# Notebook: a minibinder against a bacterial protein phosphatase

The surface to be covered is a mostly nonpolar patch on a protein phosphatase from Gammaproteobacteria. One helix, one strand edge and the loops beside them build it, with a few acidic side chains among the greasy ones.

Target sequence: MSVHPFDTLTLANGAKIIFTPCPGTKEASITDAVSTLKTAGASLIISVMFDEELAKLNAATLSDVTKEQNVQWLQWPISDEAGPDAIFEMAFNKDISTVLEALANQQTIAVHCKGGSGRTGLAIALILKSVGLNNDDIVTMVQTIRPKALKHPVQLAYFEQFIPFS

On the target, I96, S97, L100, E101, L103 and A104 lie along one helix. T10 and L11 end a strand that runs into A12 and N13. S130, V131, G132 and L133 form a neighboring stretch, D137 and M141 sit on a helix, and F165 lies near the chain end.

The binder has 63 residues: four strands, then a helix.

Starting binder: QLLARWKDGDINYILFQREDGTFVLFEVRLKENGRDIEIGAREVSEDELPFLLEEIKKIRESQ

This is the structural model for those sequences.
């Protein structure tokens, strides 16, 4: 079985958030990549990619494979260039309570974009802001795992202006 | 569905209604070092909900 790369941020309460590139785009198949993340503890996978992006990477079956392995699937598409828009905001607002409940139960969630850095780091930063951490601590925590995350001016501006639960 | 959020001391409270109609209250505390967090979640019954919402109103009026 080929393994899929990932890096883990551990919260003080024991919950974990995984940064990972798109399953099926490295050496592991989609099936093996999801199995890797599940074995690492993930009970929930959040994609920040559009269906069209997944299809271009031959990963259109990712949501089905995730569900077949009894891992929950959420999708919060973020444009690589333009940052989050109303599509993202609607999905995030619908799903954020599910994410907070997972973190409260000390579960592991995984977040992926294509490379597992920019958009993944932004989505994780927004989750942490919704938890209540301040901006400077969030940037430090995320950039320790992904040094280039929150460097894109559009993404950083969105993060800084983001008001949780508004 | 978000129903309310408020702060009391160092605790951030977030009240949601789940898709099945049940209610969950998140209690998030930042510890003194500013980085360590405690995230709690508890069920809120339909009987408790009116009293909780009235308590929120009092807290907001005092702030």
């Amino acid at each position: 079985m080929s393994v899929h790369p990932f890096d883990t941020l551990t919260l003080a309460n024991g919950a974990k958030i995984i940064f990972t590139p798109c399953p099926g785009t490295k050496e592991a198949s989609i099936t093996d990549a999801v199995s890797t993340l599940k074995t690492a503890g993930a009970s929930l996978i959040i994609s920040v990619m559009f269906d069209e992006e997944l299809a271009k990477l031959n990963a259109a079956t990712l949501s089905d494979v995730t569900k077949e392995q009894n891992v929950q699937w959420l999708q919060w598409p973020i444009s690589d260039e333009a940052g989050p828009d109303a599509i993202f905001e609607m999905a995030f607002n619908k799903d954020i309570s599910t994410v907070l409940e997972a973190l409260a139960n000390q579960q592991t969630i995984a977040v992926h974009c294509k490379g597992g850095s920019g958009r993944t780091g932004l989505a994780i930063a927004l989750i942490l802001k919704s938890v209540g951490l301040n901006n400077d601590d969030i940037v430090t925590m995320v950039q320790t795992i992904r040094p280039k995350a929150l460097k894109h001016p559009v993404q950083l501006a969105y993060f800084e202006q983001f008001i949780p639960f508004s | 569905q978000l129903l309310a959020r408020w702060k009391d001391g160092d605790i951030n409270y977030i009240l949601f209604q789940r898709e099945d109609g049940t209610f969950v209250l998140f209690e998030v505390r930042l510890k003194e070092n500013g980085r360590d967090i405690e995230i709690g979640a508890r069920e809120v019954s339909e009987d408790e909900l009116p009293f909780l919402l009235e308590e929120i109103k009092k807290i907001r009026e005092s702030q």

Structures and binding effects here are all computed, none measured; plausible or not, they remain predictions. Each round changes the template, the best design so far, and a change is carried forward only if the predicted binding improves. The starting binder has no confidently modeled placement on the target.

## 1. F26Y

F26 is on the binder's third strand. With no reliable placement for the template, its target contacts are unknown. The change adds a hydroxyl to the ring.

Looking at F26Y, the predicted binding verdict is unfavorable, and the template stays. Y26 has no dependable placement either, so contacts cannot explain the result. The added polarity may be unwelcome, but that is only a guess.

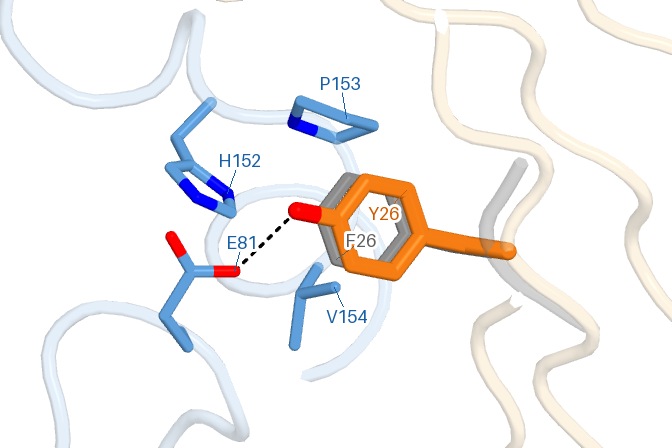
Close-up of F26Y, with the old binder laid onto the new pose: old side chain gray, new one orange, and target residues E81, H152, P153 and V154 blue. In every panel, a dashed line is a polar contact in that particular model; the text goes by what most predictions agree on, which may be fewer bonds.

## 2. F26M + L30V + D36E + I39L

F26 and L30 are on strand three, D36 and I39 on strand four. None has a known contact in the template. Three changes swap one nonpolar side chain for another; D36E lengthens an acid.

Binding is evaluated computationally for the set, which is predicted to hurt binding. The template stays. The variant is not placed with confidence, so no contact explains the drop, and no single change can be blamed.

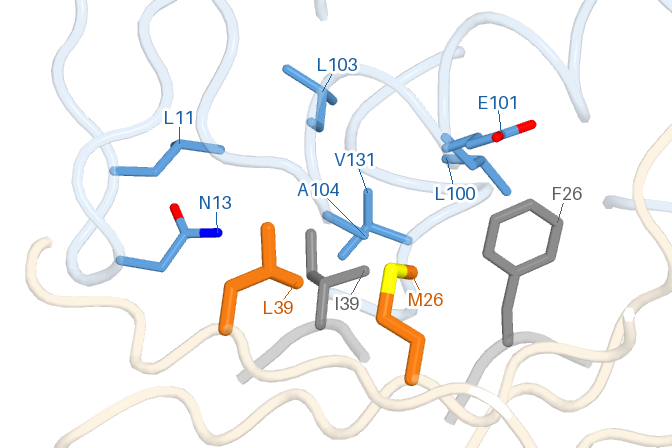
Close-up of F26M and I39L, with target residues L11, N13, L100, E101, L103, A104 and V131.

## 3. L2F

L2 is on the first strand, again without a known contact. The change replaces a leucine with a larger, aromatic side chain.

Computationally, the binder carrying L2F binds far more favorably than the template, and L2F is carried forward. The complex now has a confident modeled placement, with F2 packed against the target's F165. A likely reason is that the larger aromatic ring offers F165 more nonpolar surface.

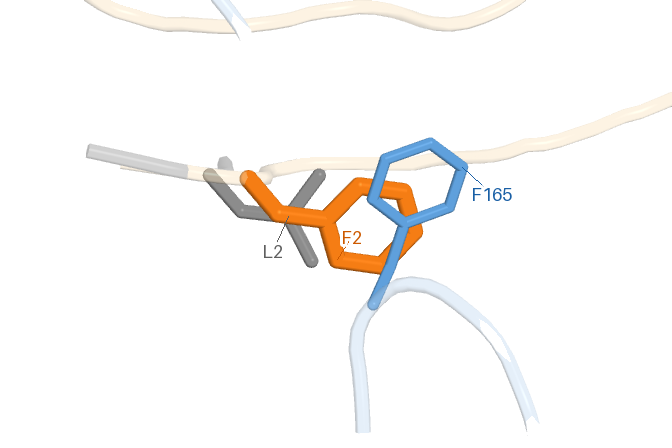
Close-up of L2F beside target residue F165.

## 4. F16K

F16, on the second strand, packs against I96, S97 and F165 of the target. The change puts a positively charged chain in place of the ring.

Variant F16K: predicted target affinity versus the template, much lower. The template stays. The confident placement disappears, so K16 has no contacts to report. Lysine's charge probably suits this largely nonpolar pocket poorly.

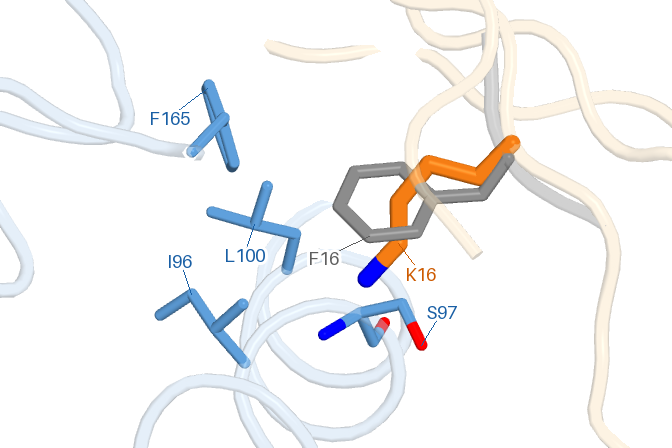
Close-up of F16K, with the variant laid onto the earlier design's pose, and target residues I96, S97, L100 and F165.

## 5. I14R

I14 neighbors F16 on the target-facing side of strand two and packs against F165. The change brings in a long, charged arginine.

The modeled complex suggests that I14R, versus the template, greatly loosens binding to the target. The template stays. Again the placement is lost, leaving no new contacts to read. The likely reason is charge where the target offers an aromatic, nonpolar surface.

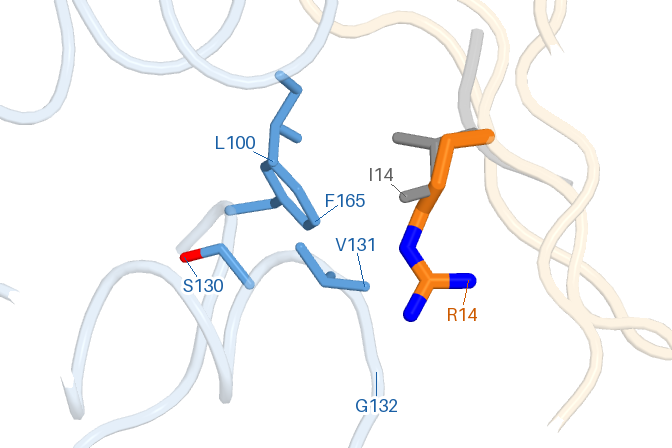
Close-up of I14R, with target residues L100, S130, V131, G132 and F165.

## 6. F26Y + G34Y + I37N + I39F

In the placed template, F26 packs against S97, L100 and E101. G34, in the loop before strand four, lightly touches L133 and D137. On strand four, I37 packs against V131 and L133, and I39 against A104. The set adds a hydroxyl at 26, bulk at 34 and 39, and a polar amide at 37.

Introducing the four changes is predicted to lower the binder's affinity for the target sharply. The template stays. No confident placement survives. Polar N37 in place of a nonpolar contact is one plausible contributor, but the changes came together and cannot be separated.

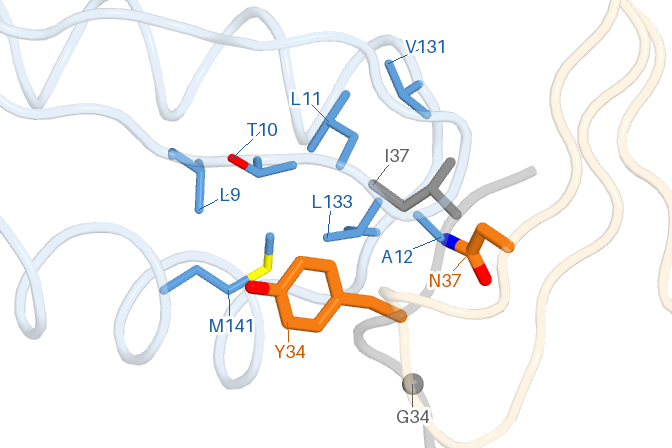
Close-up of G34Y and I37N, with the variant laid onto the earlier design's pose, and target residues L9, T10, L11, A12, V131, L133 and M141.

## 7. E19A + I37Y + G40A + A41K

E19, in the loop after strand two, has a slight contact with K94. I37 packs against V131 and L133, while G40 and A41, late in strand four, only graze A104. The set removes an acid, adds an aromatic and a methyl, and places a lysine near the target's E101.

Looking at the set, the predicted binding verdict is strongly unfavorable, and the template stays. K41 does form a salt bridge with E101 and a hydrogen bond to N105, and F26 gains A104. But Y37 keeps only L133, A19 touches nothing steadily, and R35 loses M141. The new salt bridge evidently does not rescue the set; which change does the harm is unresolved.

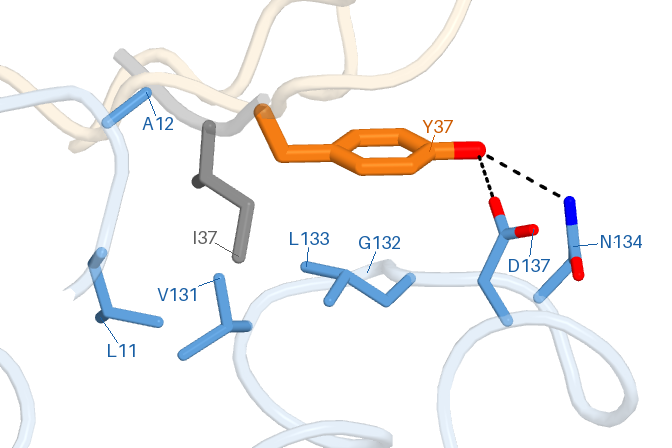
Close-up of I37Y, with target residues L11, A12, V131, G132, L133, N134 and D137.

## 8. F26L

F26 packs against S97, L100 and E101 on the target's helix. The change keeps the position nonpolar but gives up the ring.

Binding is evaluated computationally for F26L, which is predicted to hurt binding. The template stays. L26 still meets L100 and E101 but not S97, and F16 shifts from I96 and F165 toward E101. Leucine is smaller and not aromatic, so it probably covers this surface less well.

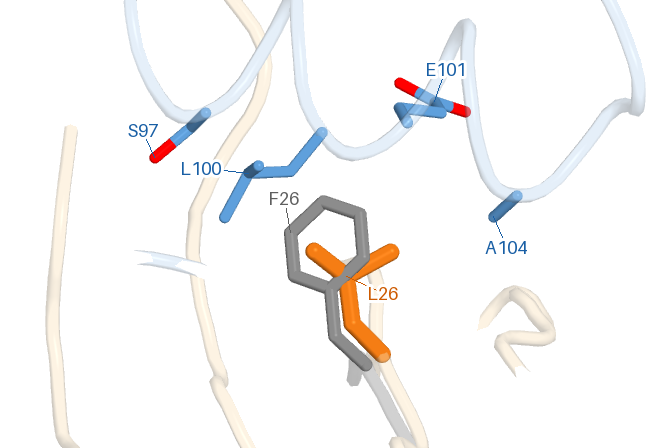
Close-up of F26L, with target residues S97, L100, E101 and A104.

## 9. R35L

R35 opens strand four and packs against D137 and M141. The change trades a charged chain for a shorter, nonpolar one.

Computationally, the binder carrying R35L binds about as well as the template, which stays. L35 keeps M141 and loses D137, and I37 loses V131. A nonpolar partner for M141 may offset the lost charge beside D137.

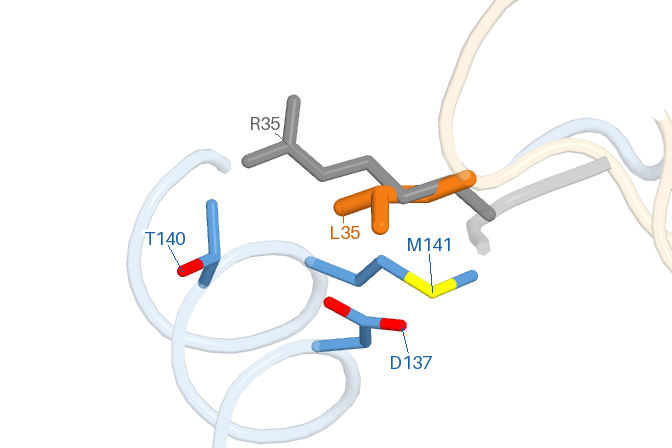
Close-up of R35L, with target residues D137, T140 and M141.

## 10. A41M

A41, near the end of strand four, just brushes A104. The change offers a much longer nonpolar chain.

Variant A41M: predicted target affinity versus the template, similar. The template stays. M41 now packs against E101 and A104, and I37 picks up L11. These extra contacts bring no predicted gain, and the contacts do not show why.

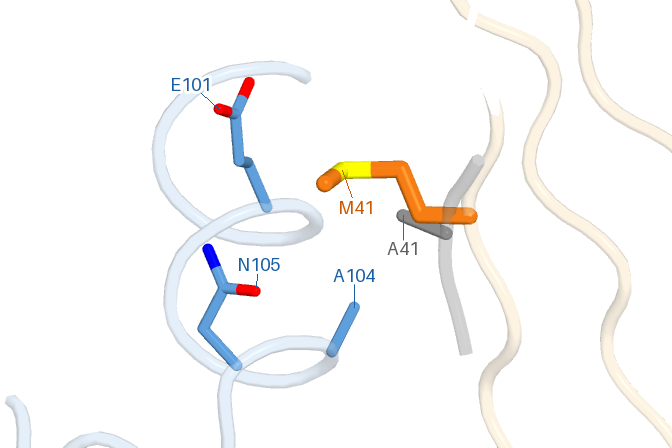
Close-up of A41M, with target residues E101, A104 and N105.

## 11. R5M

R5, on strand one, packs against F165, as F2 does. The change keeps a long side chain but removes its charge.

The modeled complex suggests that R5M, versus the template, tightens binding to the target. R5M is carried forward. M5 still packs against F165, where an uncharged chain probably suits the aromatic ring better. Elsewhere, N12's side chain gains a hydrogen bond to the backbone of V131, and I37 pairs backbone to backbone with A12. R35 gains T140, while D36 loses A12 and I37 loses V131.

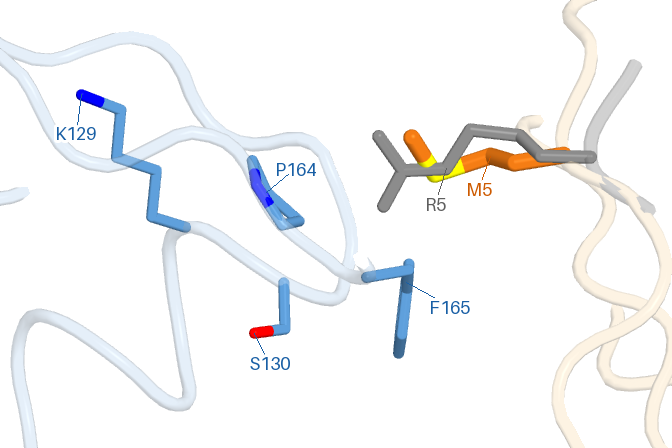
Close-up of R5M, with target residues K129, S130, P164 and F165.

## 12. F2Y + V28I + L30A + R35H

F2 packs against F165, V28 against V131 and L30 against L133. R35 packs against D137, T140 and M141 and forms a salt bridge with D137. The set adds a hydroxyl at 2 and a methyl at 28, trims 30, and shortens 35.

Introducing the four changes is predicted to lower the binder's affinity for the target by a wide margin. The template stays. Y2 and I28 keep their partners, and A30 still reaches G132 and L133. H35 loses the salt bridge and only skims A12, and the hydrogen bonds of N12, I37 and I39 to the target also go. Those losses fit the drop, but no one change can be held responsible.

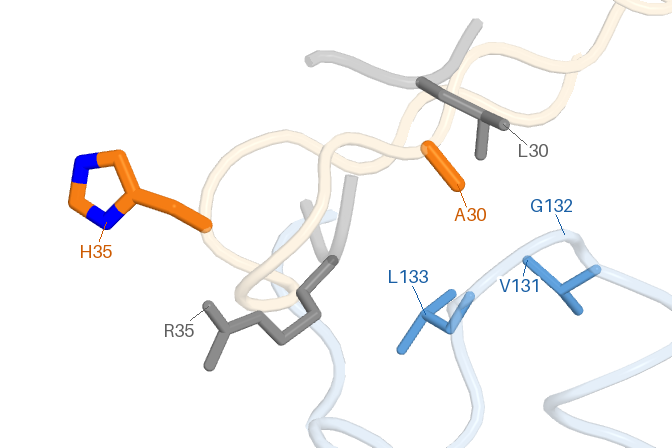
Close-up of L30A and R35H, with the old binder laid onto the new pose, and target residues V131, G132 and L133.

## 13. V24I

V24, early in strand three, has a slight contact with E101. The change makes the side chain a little larger.

Looking at V24I, the predicted binding verdict is neutral, and the template stays. I24 packs more fully against E101. Extra nonpolar surface beside an acid probably earns little.

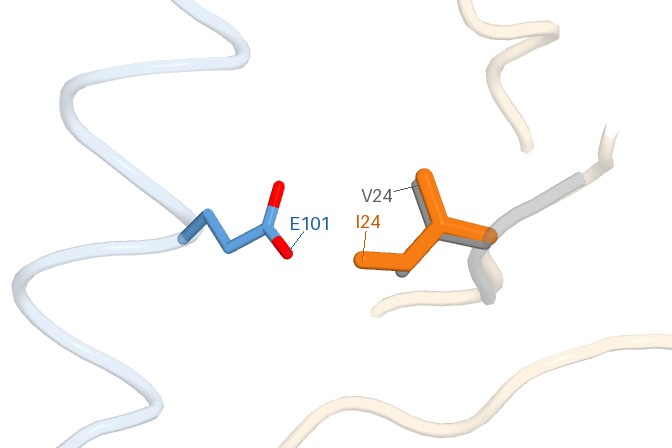
Close-up of V24I beside target residue E101.

## 14. F26L + V28I + R35K + A41L

F26 packs against L100 and E101, V28 against V131, and R35 against D137, T140 and M141, with its salt bridge to D137. A41 barely reaches A104. The set removes a ring, enlarges two small side chains, and swaps one basic residue for another.

Binding is evaluated computationally for the set, which is predicted to hurt binding badly. The template stays. L26 keeps only L100 and K35 only D137, without the salt bridge. L41 gains E101 and A104, but F16 loses F165, and N12 and I37 lose their hydrogen bonds. F26L also fared worse alone in round 8, so it may contribute; the rest cannot be untangled.

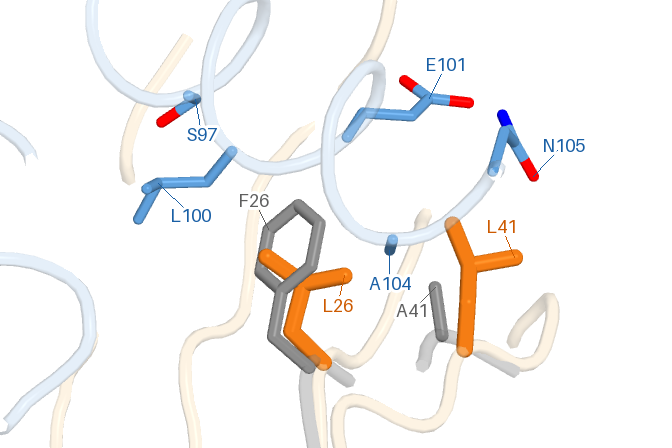
Close-up of F26L and A41L, with target residues S97, L100, E101, A104 and N105.

## 15. Q1M + K31I + N33D + E38D

Q1, at the chain start, and K31, on strand three, have no steady target contact. N33, in the loop before strand four, lightly touches D137, and E38 lightly touches A12 and N13. The set makes 1 and 31 nonpolar, gives 33 a negative charge and shortens the acid at 38.

Computationally, the binder carrying the set binds more favorably than the template, and all four changes are carried forward. I31 now packs against A12, I14 adds V131, and D36's side chain forms a hydrogen bond to A12's backbone. R35 loses T140 and M141, while M1, D33 and D38 touch no more than before. Nonpolar I31 on A12 is a plausible contributor, though nothing isolates it.

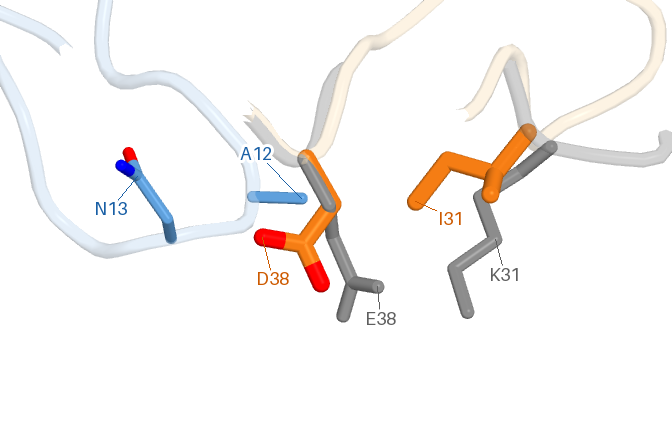
Close-up of K31I and E38D, with target residues A12 and N13.

## 16. V24I

V24 still has only its slight contact with E101, and the change from round 13 is tried on the new template.

Variant V24I: predicted target affinity versus the template, similar. The template stays. I24 again packs against E101, and again the added nonpolar contact with an acid seems to count for little.

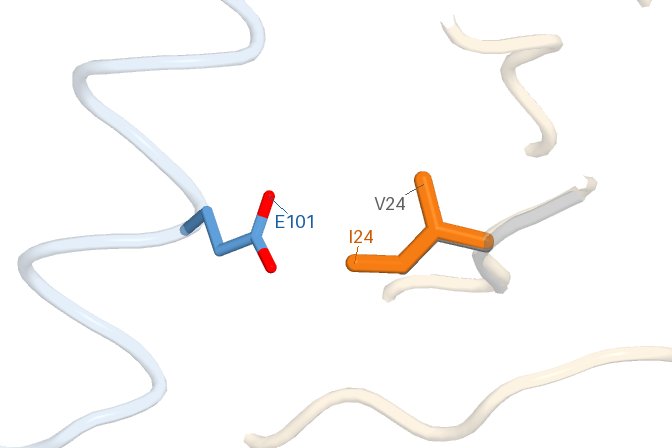
Close-up of V24I on the later template, beside target residue E101.

## 17. L30Y + D36G + I37A + I39L

L30 packs against L133. D36 packs against A12 and bonds to its backbone. I37 packs against L11 and L133 and pairs with A12's backbone. I39 packs against L100, L103 and A104, with a backbone hydrogen bond to N13. The set enlarges 30, strips 36 and 37, and reshapes 39.

The modeled complex suggests that the set, versus the template, greatly loosens binding to the target. The template stays. No confident placement remains. Losing D36's side chain and most of I37's nonpolar bulk could plausibly matter, but the four changes are not separable.

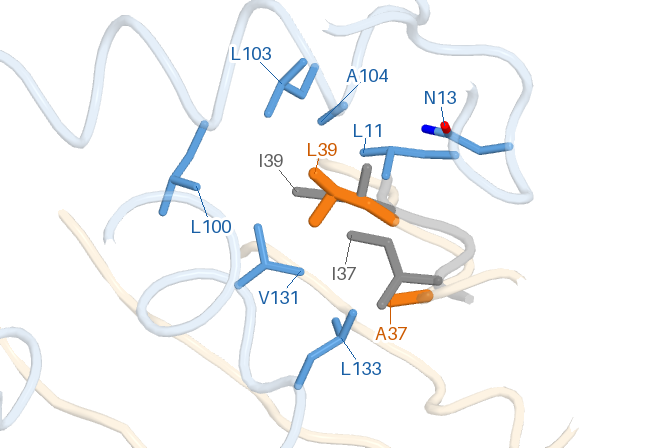
Close-up of I37A and I39L, with target residues L11, N13, L100, L103, A104, V131 and L133.

## The best design

The template after round 15 is the overall best, with predicted binding far better than the start. It carries L2F, R5M, Q1M, K31I, N33D and E38D.

Final binder: MFLAMWKDGDINYILFQREDGTFVLFEVRLIEDGRDIDIGAREVSEDELPFLLEEIKKIRESQ

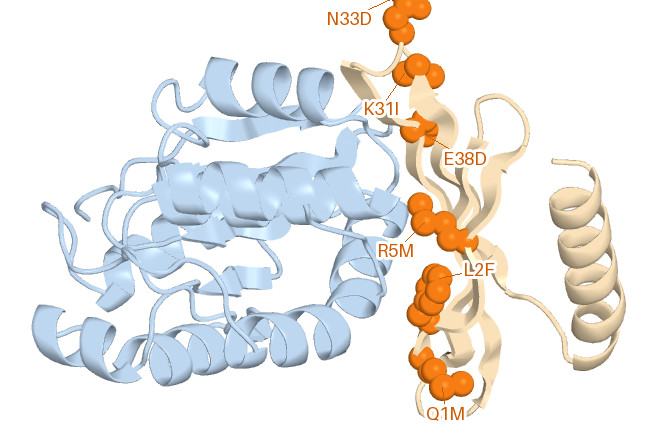
The whole final complex, target pale blue and binder pale orange, with the side chains that differ from the start as orange spheres.

## What this target wants from a binder

The predictions favor a nonpolar face on strands one and two. Around the target's F165 they favor an aromatic at 2 and an uncharged, flexible chain at 5. Positions 14 and 16 call for nonpolar side chains; a positive charge at either costs the confident placement.

At 26, phenylalanine is the safest choice against L100, E101 and A104: tyrosine and leucine each do worse alone, though tyrosine was tested alone only before the binder had a confident placement.

Along strands three and four, V28, L30, I37 and I39 supply nonpolar contacts to V131, L133, L11 and the L100 to A104 helix. Every set that alters them fares worse, but none was tested alone, so keeping them is prudent rather than proven. The same caution covers D36, whose side chain bonds to A12's backbone, and the apparent benefit of isoleucine at 31.

Two positions look tolerant: 24 accepts isoleucine, and 41 accepts methionine, without predicted gain. At 35, leucine matches arginine, while histidine and lysine appear only in losing sets. R18 forms a salt bridge with E101 in the final model, but was never varied.

The main things to avoid are charge in the nonpolar core and the assumption that more contacts mean tighter predicted binding.